The target is a toxin-activating lysine-acyltransferase from Chitinibacteraceae.

Target sequence: MLQIKFEPDSFEEGISRQVGFAAKIMSENKKYMQFQFAAIPQWIRMPVLHEQCKFFFDGGGDPVGFVTWAMVSEKTLATILRDKDYILHASEWNDGEIIWIMDLCVNRNHFKPVFQYLKTFDFGGRDIYSAKRKIDGSFIRMKKWR

Starting antibody Fv, numbered sequentially along each chain: VH: EVKLEESGGGLVQPGGSMKLSCAASGFGIKGLSIDWVRQSPEKGLEWVAEIQSKSENYAIHYAESVKGRFTVSRDDSKSSVYLQMNSLRAEDTGIYYCSGLLLGYWGQGTLVTVSA VL: QVVLTQSPGIMSASPGEKVTITCSASSSVKEVYWFQQKPGTSPKLWIYSTSKLVSGVPARFRGSGSGTSYSLTISRMEAEDAATYYCQQDTSTSKTFGGGTKLEIK

Predicted structure:
């Protein structure tokens, strides 16, 4: 059975569909399902608008994972490192060339294939970092991917 | 692990020259500003020089006490920064750190002694 | 060039005592940064933008000030707080550190 749409896709409908995929994946993850709804406009919609995201699907077409990143300046990176609770301003999601992995949320049985894909993904020769965090979410250190 | 490591320090006579190196591992310096800071018992911490990233057009700034004598440079492909020190004076003696001051990363320091 | 003068140069405090370290600028500055350094180690950024604590810095630390007068305060001294503290300011083309304050535990 094919999906039924109300009308042809628009740019805004494409954005909303991607946000919907992220929300579904987050709702199936024990850590992410506890996030406040405000996380959607702050952490998901922004990278989706900038096309700084990837979505992963299983063979049946179901969304099973996503990754989002910011493209930050040194000043923005310094703020992230100094303040573990910092929320990026809209203008800071793409104010530089340093890749900061924001979220990687994957269903339990798909993590290995998603991570293998990401190890080979070309970010245009940019430096790629993420936070190394404790189980309680507290920041330990910056981690370089490659 | 993110690390900065200085090298090239040692003993040098007044008027001599020396080149310090700073190597970054666990991260690239391409998007970062790197500073040289020295420390002595008499003066404590003293900023020496800064070299900014490519996005800032590699802008370079020096403390007045070293301007004209020291030259900072960088090689992003080797994740390294260098400090060429000429016409050295006794007051240049100290431990030299390279630092990402904005990010808060410091090396362990390399000792430079300028003595007859 | 802005000169930063820290006071006192050396001080001691007993556990639980309130500690205040001052940093005076020769001309008005936008903000100061504070670094903590323990013997045999490199300095660590401790307080940025005058009053903001780096994540992981104990809440007993406080930074305050404006213009030419800045301070670092510890509400209740702990033995682990014994260190040398440096204030720092920057402009677009230069940076200056204070002379440091060595804080000892009694």
């Amino acid at each position: 059975m094919l999906q039924i749409k109300f009308e042809p896709d628009s740019f805004e409908e494409g954005i909303s569909r991607q946000v919907g995929f992220a929300a579904k994946i987050m709702s199936e993850n024990k850590k992410y399902m506890q996030f406040q709804f405000a996380a959607i406009p702050q952490w998901i919609r922004m990278p989706v608008l900038h096309e700084q995201c990837k979505f992963f699907f299983d063979g049946g077409g179901d969304p099973v994972g996503f990754v989002t990143w910011a493209m930050v300046s040194e000043k923005t990176l310094a703020t992230i490192l100094r303040d573990k609770d910092y929320i990026l301003h809209a203008s800071e999601w793409n104010d530089g060339e340093i890749i900061w992995i924001m979220d990687l949320c994957v269903n339990r049985n798909h993590f290995k294939p998603v991570f293998q894909y990401l190890k080979t993904f070309d970010f245009g020769g940019r430096d790629i970092y993420s936070a190394k965090r404790k189980i309680d979410g507290s920041f330990i250190r910056m981690k370089k991917w490659r | 692990e993110v690390k900065l490591e200085e090298s090239g320090g040692g003993l040098v006579q007044p008027g001599g020259s020396m080149k310090l190196s700073c190597a970054a591992s666990g991260f690239g310096i391409k998007g970062l500003s790197i500073d040289w800071v020295r420390q002595s018992p008499e003066k404590g911490l003293e900023w020496v020089a800064e070299i900014q990233s490519k996005s800032e057009n590699y802008a370079i700034h020096y403390a007045e006490s070293v301007k004209g004598r020291f030259t900072v440079s960088r090689d992003d492909s080797k994740s390294s920064v260098y400090l060429q020190m000429n016409s050295l004076r006794a007051e240049d003696t100290g431990i030299y750190y390279c630092s990402g001051l904005l990010l808060g990363y410091w090396g362990q320091g390399t000792l430079v002694t300028v003595s007859a | 060039q802005v000169v930063l003068t820290q006071s006192p140069g050396i001080m001691s405090a007993s556990p639980g005592e309130k500690v205040t370290i001052t940093c005076s600028a020769s001309s008005s500055v936008k903000e100061v940064y504070w670094f903590q350094q323990k013997p045999g180690t490199s300095p660590k950024l401790w307080i940025y933008s005058t009053s903001k604590l780096v994540s992981g810095v104990p809440a007993r630390f406080r930074g305050s000030g404006s213009g030419t007068s800045y301070s670092l305060t510890i509400s209740r001294m702990e033995a682990e707080d014994a260190a040398t503290y440096y204030c720092q300011q920057d402009t677009s083309t230069s940076k200056t550190f204070g002379g440091g304050t060595k804080l000892e535990i009694k």

All structures and changes in binding described here were computed, and none was checked by experiment.

## Candidate 1: VH position 27

Tyrosine in place of VH Phe27, in CDR-H1, had a strongly negative predicted effect. The phenylalanine had rested against target Tyr129, but the mutant could not be placed on the target with confidence. The added hydroxyl may have been hard to accommodate, though no reliable structure showed this.

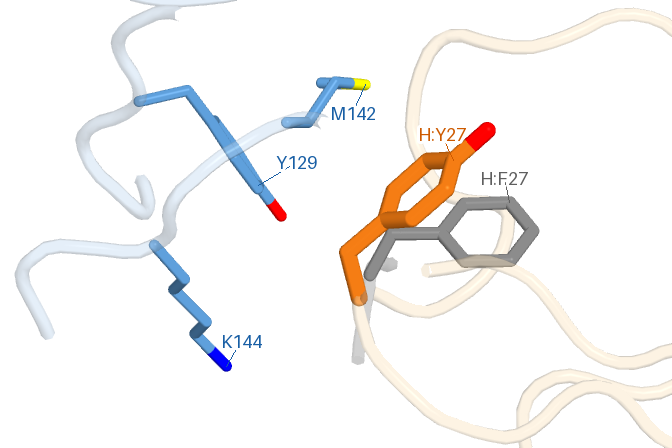
Tyrosine in place of VH Phe27 near target Tyr129, Met142 and Lys144, with the old side chain gray, the new one orange and target residues blue. Only one of the repeated predictions is pictured each time, with dashes for its possible hydrogen bonds; some don't hold up in repeat predictions, and the text doesn't count them.

## Candidate 2: VH position 32

With isoleucine in place of VH Leu32, the predicted effect was positive. Both side chains lay against Glu74 on a target helix, and VH Leu102 lost its contact with target Lys75. The contacts did not explain the gain, although isoleucine's branch near the backbone may have suited CDR-H1. This candidate became the parent sequence.

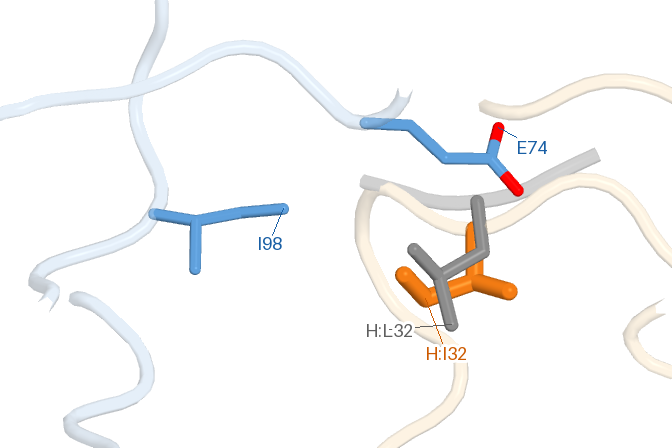
Isoleucine in place of VH Leu32, with target Glu74 and Ile98.

## Candidate 3: VH position 104

Phenylalanine in place of VH Gly104, in CDR-H3, had a large positive predicted effect. Glycine had made no lasting contact, whereas the ring lay against target Leu81 and Arg82. It probably helped by covering exposed surface, since an aromatic ring suits both leucine and the long arginine side chain.

Nearby, VH Leu103 lost contacts with the helix, while VH Leu101 reached target Leu77 and VH Leu102 regained target Lys75. The mutation was carried forward.

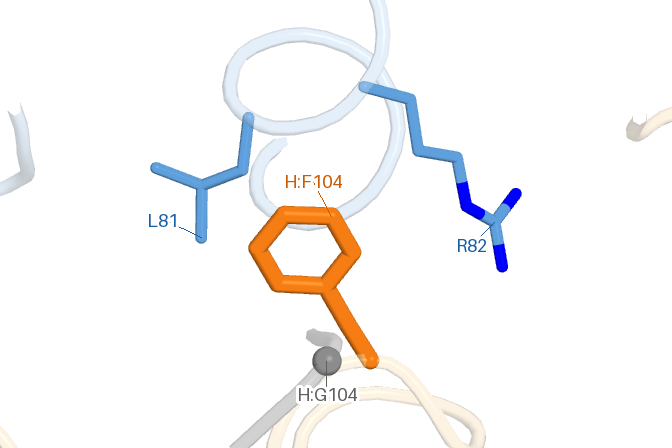
Phenylalanine in place of VH Gly104, with target Leu81 and Arg82.

## Candidate 4: VH position 104 and VL position 48

Valine in place of VH Phe104 was combined with asparagine in place of VL framework Tyr48, and the predicted effect was strongly negative. Valine touched target Ala78 and Arg82 but missed Leu81. Asparagine kept the tyrosine's contact with Arg82 and added a hydrogen bond, while VL Ser55 lost one to that residue's backbone. Removing two rings from around the arginine may have outweighed the new bond, but neither mutation could be blamed alone.

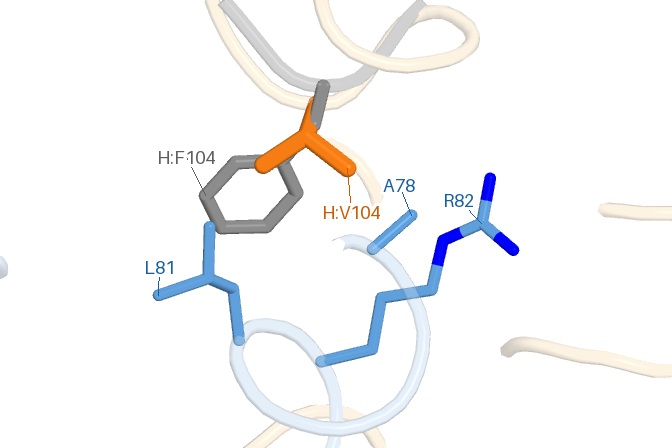
Valine in place of VH Phe104, with target Ala78, Leu81 and Arg82.

## Candidate 5: VH position 101

The predicted effect of tryptophan in place of VH Leu101 was negative. Leucine had touched target Leu77 and made a backbone hydrogen bond to Glu74. Tryptophan reached Leu77, Leu81 and Met142 but lost that bond, and VH Tyr105 shifted from target Leu81 toward Phe139. The bulkier residue seemed to displace CDR-H3 at a cost that its wider reach did not repay.

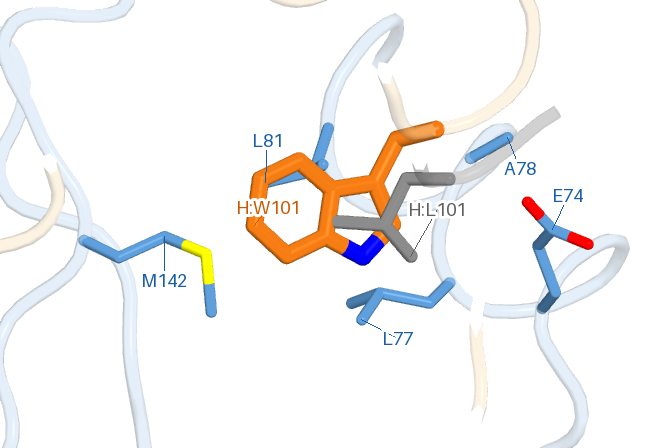
Tryptophan in place of VH Leu101, with target Glu74, Leu77, Ala78, Leu81 and Met142.

## Candidate 6: VL position 54

Tyrosine in place of VL Val54, in CDR-L2, produced a large negative predicted effect. Valine had only grazed target Arg82, and tyrosine pressed against it. However, neighboring VL Ser55 lost its hydrogen bonds to the backbone of target Arg82 and Lys84. Such bonds need precise geometry, which the ring probably disturbed.

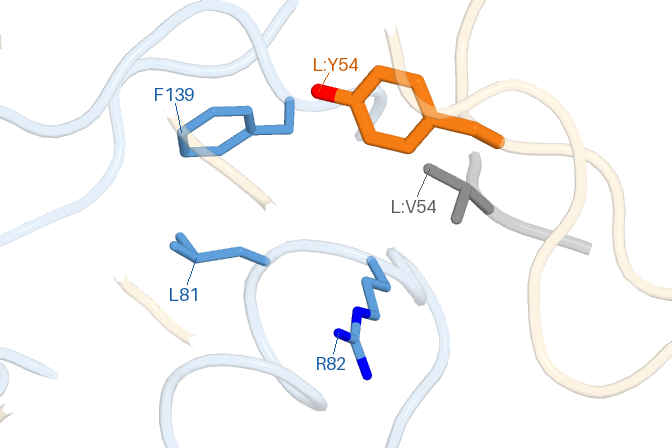
Tyrosine in place of VL Val54, with target Leu81, Arg82 and Phe139.

## Candidate 7: VH position 104 and VL position 53

Together, tyrosine in place of VH Phe104 and glutamate in place of VL Leu53 were predicted to be roughly neutral. Tyrosine preserved the ring's contacts with target Leu81 and Arg82 and added a hydrogen bond to the Leu81 backbone. Glutamate, like leucine, hardly reached Arg82 and formed no salt bridge. The pair was not kept.

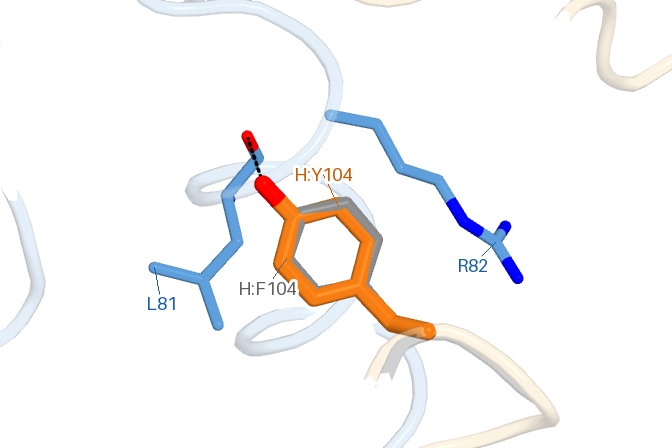
Tyrosine in place of VH Phe104, with target Leu81 and Arg82.

## Candidate 8: VH position 33

Arginine in place of VH Ser33 left predicted binding about the same. Serine had hydrogen-bonded to target Glu74 through both backbone and side chain, and arginine retained only the backbone bond. Despite their opposite charges, arginine and glutamate formed no salt bridge. Serine stayed in the parent sequence.

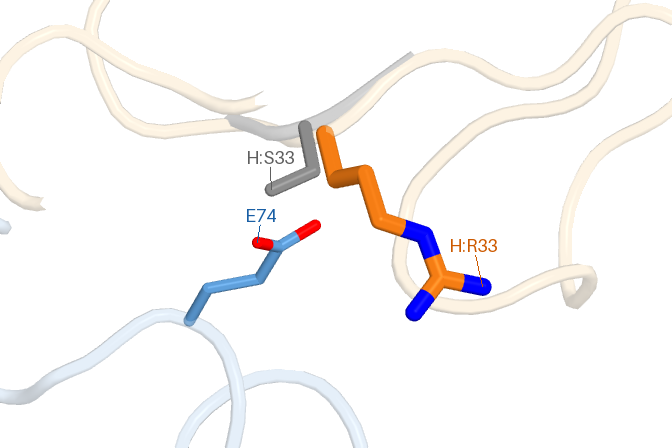
Arginine in place of VH Ser33, with target Glu74.

## Candidate 9: VH positions 27 and 31

Isoleucine in place of VH Phe27, along with serine in place of VH Gly31, had a positive predicted effect. Isoleucine maintained the phenylalanine's contacts with target Tyr129 and Met142. Where glycine had scarcely met the target, serine touched Ile98 and hydrogen-bonded to Asp127. A small hydroxyl group is a good partner for aspartate and may explain the gain, but the mutations were not tested separately. Both entered the parent sequence.

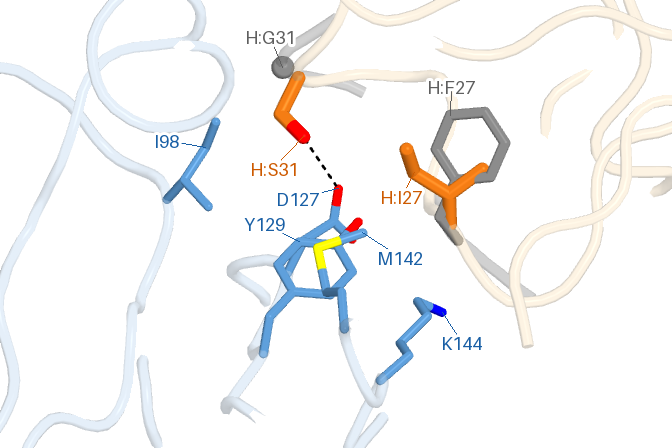
Isoleucine in place of VH Phe27 and serine in place of VH Gly31, with target Ile98, Asp127, Tyr129, Met142 and Lys144.

## Candidate 10: VH position 33

On the updated parent sequence, arginine in place of VH Ser33 again had a neutral predicted effect. The backbone bond to target Glu74 survived and the side-chain bond disappeared, as did contacts from CDR-H3 to target Leu81 and Met142. This suggested that the position worked mainly through its backbone. Arginine was not adopted.

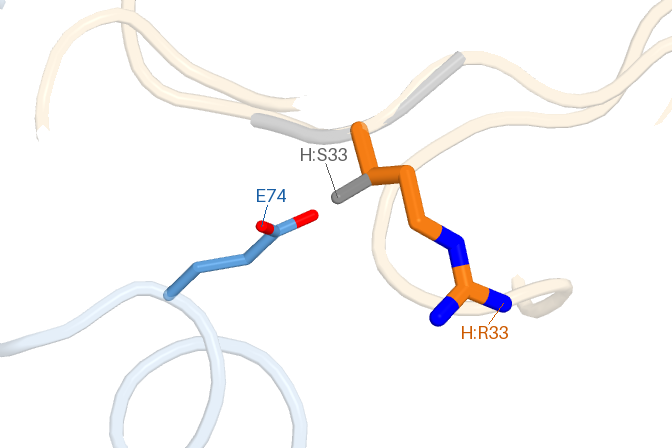
Arginine in place of VH Ser33 on the updated parent sequence, with target Glu74.

## Candidate 11: VH position 105

For arginine in place of VH Tyr105, the predicted effect was strongly negative. Tyrosine had spanned target Leu81 and Met142, a nonpolar pair poorly suited to a charged group. Arginine found no stable contact, and VH Glu1 and VH Leu101 lost contacts too, suggesting that the ring had also steadied its surroundings.

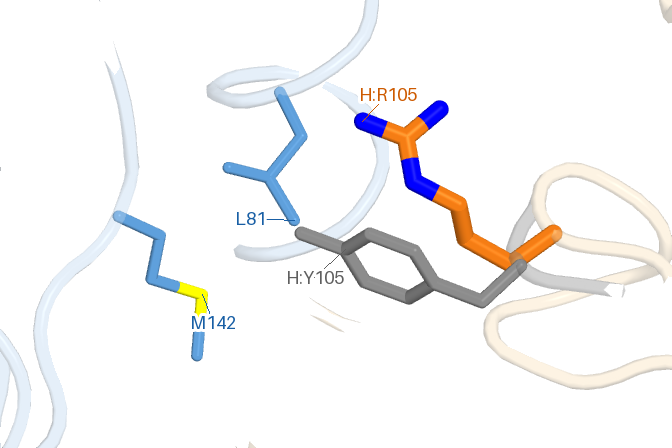
Arginine in place of VH Tyr105, with target Leu81 and Met142.

## Candidate 12: VH position 28

Asparagine in place of VH Gly28 was negative in its predicted effect. It kept the glycine's backbone hydrogen bond to target Tyr129 and added contact and a hydrogen bond with Asp127. Meanwhile, VH Lys30 lost its bond to the backbone of target Gly125. The loop may have needed glycine's flexibility to make both original bonds.

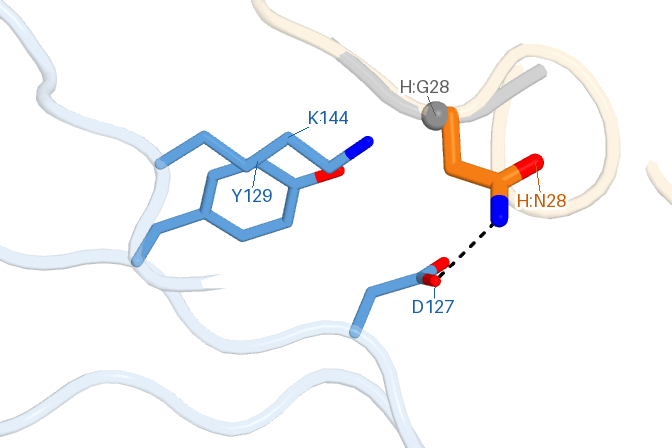
Asparagine in place of VH Gly28, with target Asp127, Tyr129 and Lys144.

## Candidate 13: VH position 105

A negative predicted effect followed from leucine in place of VH Tyr105. Although nonpolar, leucine did not hold the contacts with target Leu81 and Met142. VH Glu1 gained a salt bridge to target Arg141 and VH Val2 gained contacts, but CDR-H1 lost hydrogen bonds to target Tyr129 and Gly125. Since arginine had also lost this patch, the ring's size and shape probably mattered.

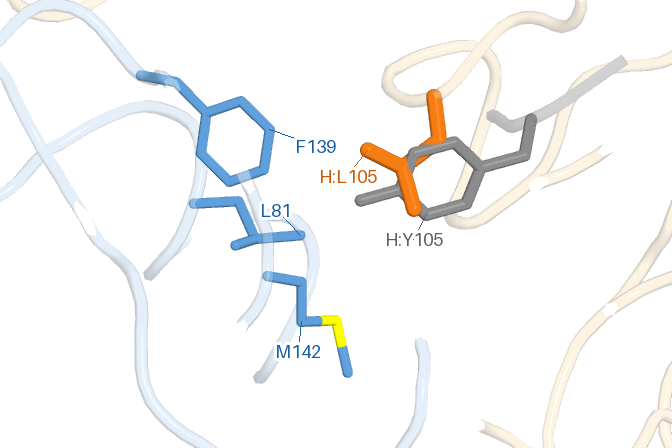
Leucine in place of VH Tyr105, with target Leu81, Phe139 and Met142.

## Candidate 14: VH position 27

Leucine in place of VH Ile27 made little predicted difference. Isoleucine had sat against target Tyr129 and Met142, whereas leucine only brushed them and Lys144. Close packing here was apparently not essential, and the parent sequence kept isoleucine.

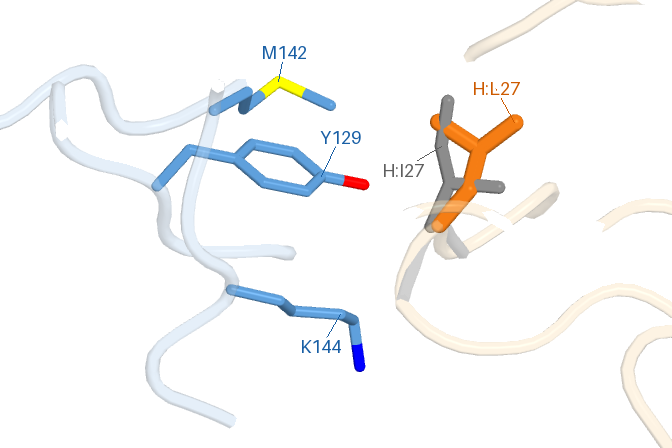
Leucine in place of VH Ile27, with target Tyr129, Met142 and Lys144.

## Candidate 15: VL position 48

With leucine in place of VL Tyr48, the predicted effect was negative. Leucine still touched target Arg82, but VH Leu101 lost target Leu81 and VH Tyr105 lost target Met142. The ring may have both matched the arginine better and supported CDR-H3, which would also fit the result with asparagine here.

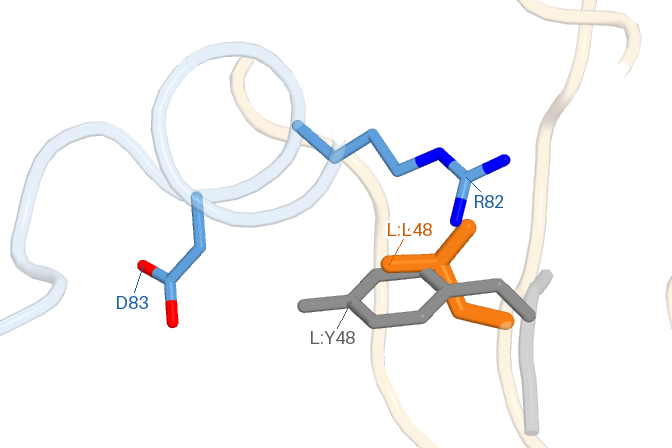
Leucine in place of VL Tyr48, with target Arg82 and Asp83.

## Candidate 16: VH positions 26 and 32

Glutamine in place of VH Gly26, paired with histidine in place of VH Ile32, had a strongly negative predicted effect. Like glycine, glutamine made only marginal contact, and histidine lost isoleucine's close fit against target Glu74. VH Val2 gained a backbone hydrogen bond to target Met142, but VH Ile27 and VH Leu101 lost nonpolar contacts. Either mutation, or both, could have unsettled CDR-H1.

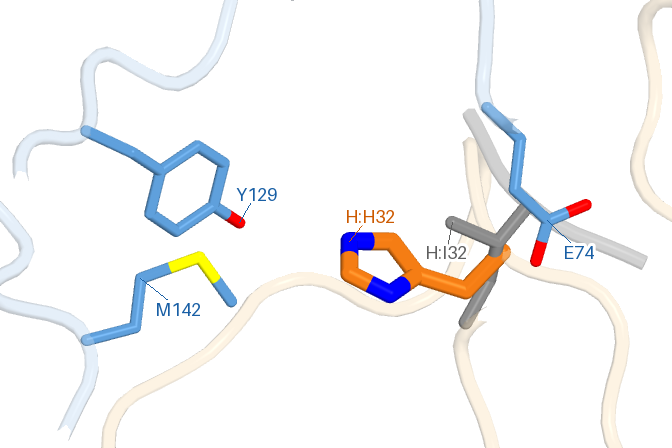
Histidine in place of VH Ile32, with target Glu74, Tyr129 and Met142.

## The resulting design

Candidate 9 was the best overall, with a confidently modelled interface and far better predicted binding than the starting Fv. Its mutations gave it VH Ile27, Ser31, Ile32 and Phe104, and VL was unchanged.

Final sequence: VH: EVKLEESGGGLVQPGGSMKLSCAASGIGIKSISIDWVRQSPEKGLEWVAEIQSKSENYAIHYAESVKGRFTVSRDDSKSSVYLQMNSLRAEDTGIYYCSGLLLFYWGQGTLVTVSA VL: QVVLTQSPGIMSASPGEKVTITCSASSSVKEVYWFQQKPGTSPKLWIYSTSKLVSGVPARFRGSGSGTSYSLTISRMEAEDAATYYCQQDTSTSKTFGGGTKLEIK

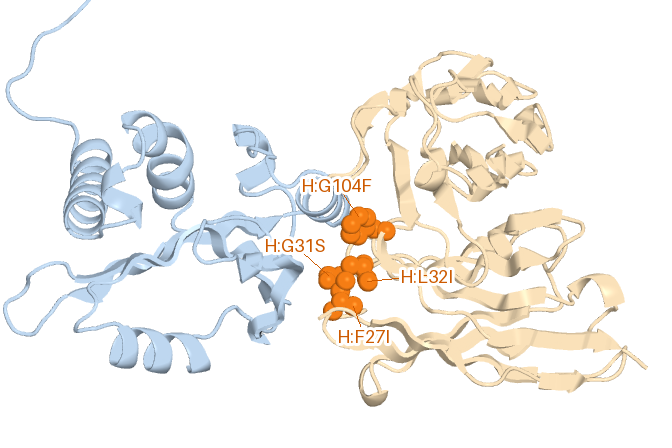
The final complex, with the target pale blue, the binder pale orange and side chains that differ from the start as orange spheres.

## What the predictions favored

Along the target helix from Glu74 to Arg82, the predictions favored leucine over tryptophan at VH 101 and aromatic rings at VH 104, VH 105 and VL 48. These rings covered target Leu81, Arg82 and Met142, and adding the one at VH 104 gave the largest predicted gain.

In CDR-H1, they favored isoleucine at VH 32 against target Glu74, glycine at VH 28, and a nonpolar residue at VH 27 near target Tyr129, paired with serine at VH 31 for target Asp127. Hydrogen bonds involving backbone atoms also appeared worth preserving, from VH 28, 30 and 33 and from VL Ser55.

The predictions disfavored tyrosine at VH 27 or VL 54 and nonaromatic replacements for the interface rings. Adding a charge near an opposite one brought no predicted gain, and new contacts often failed to pay when they came at the expense of existing hydrogen bonds.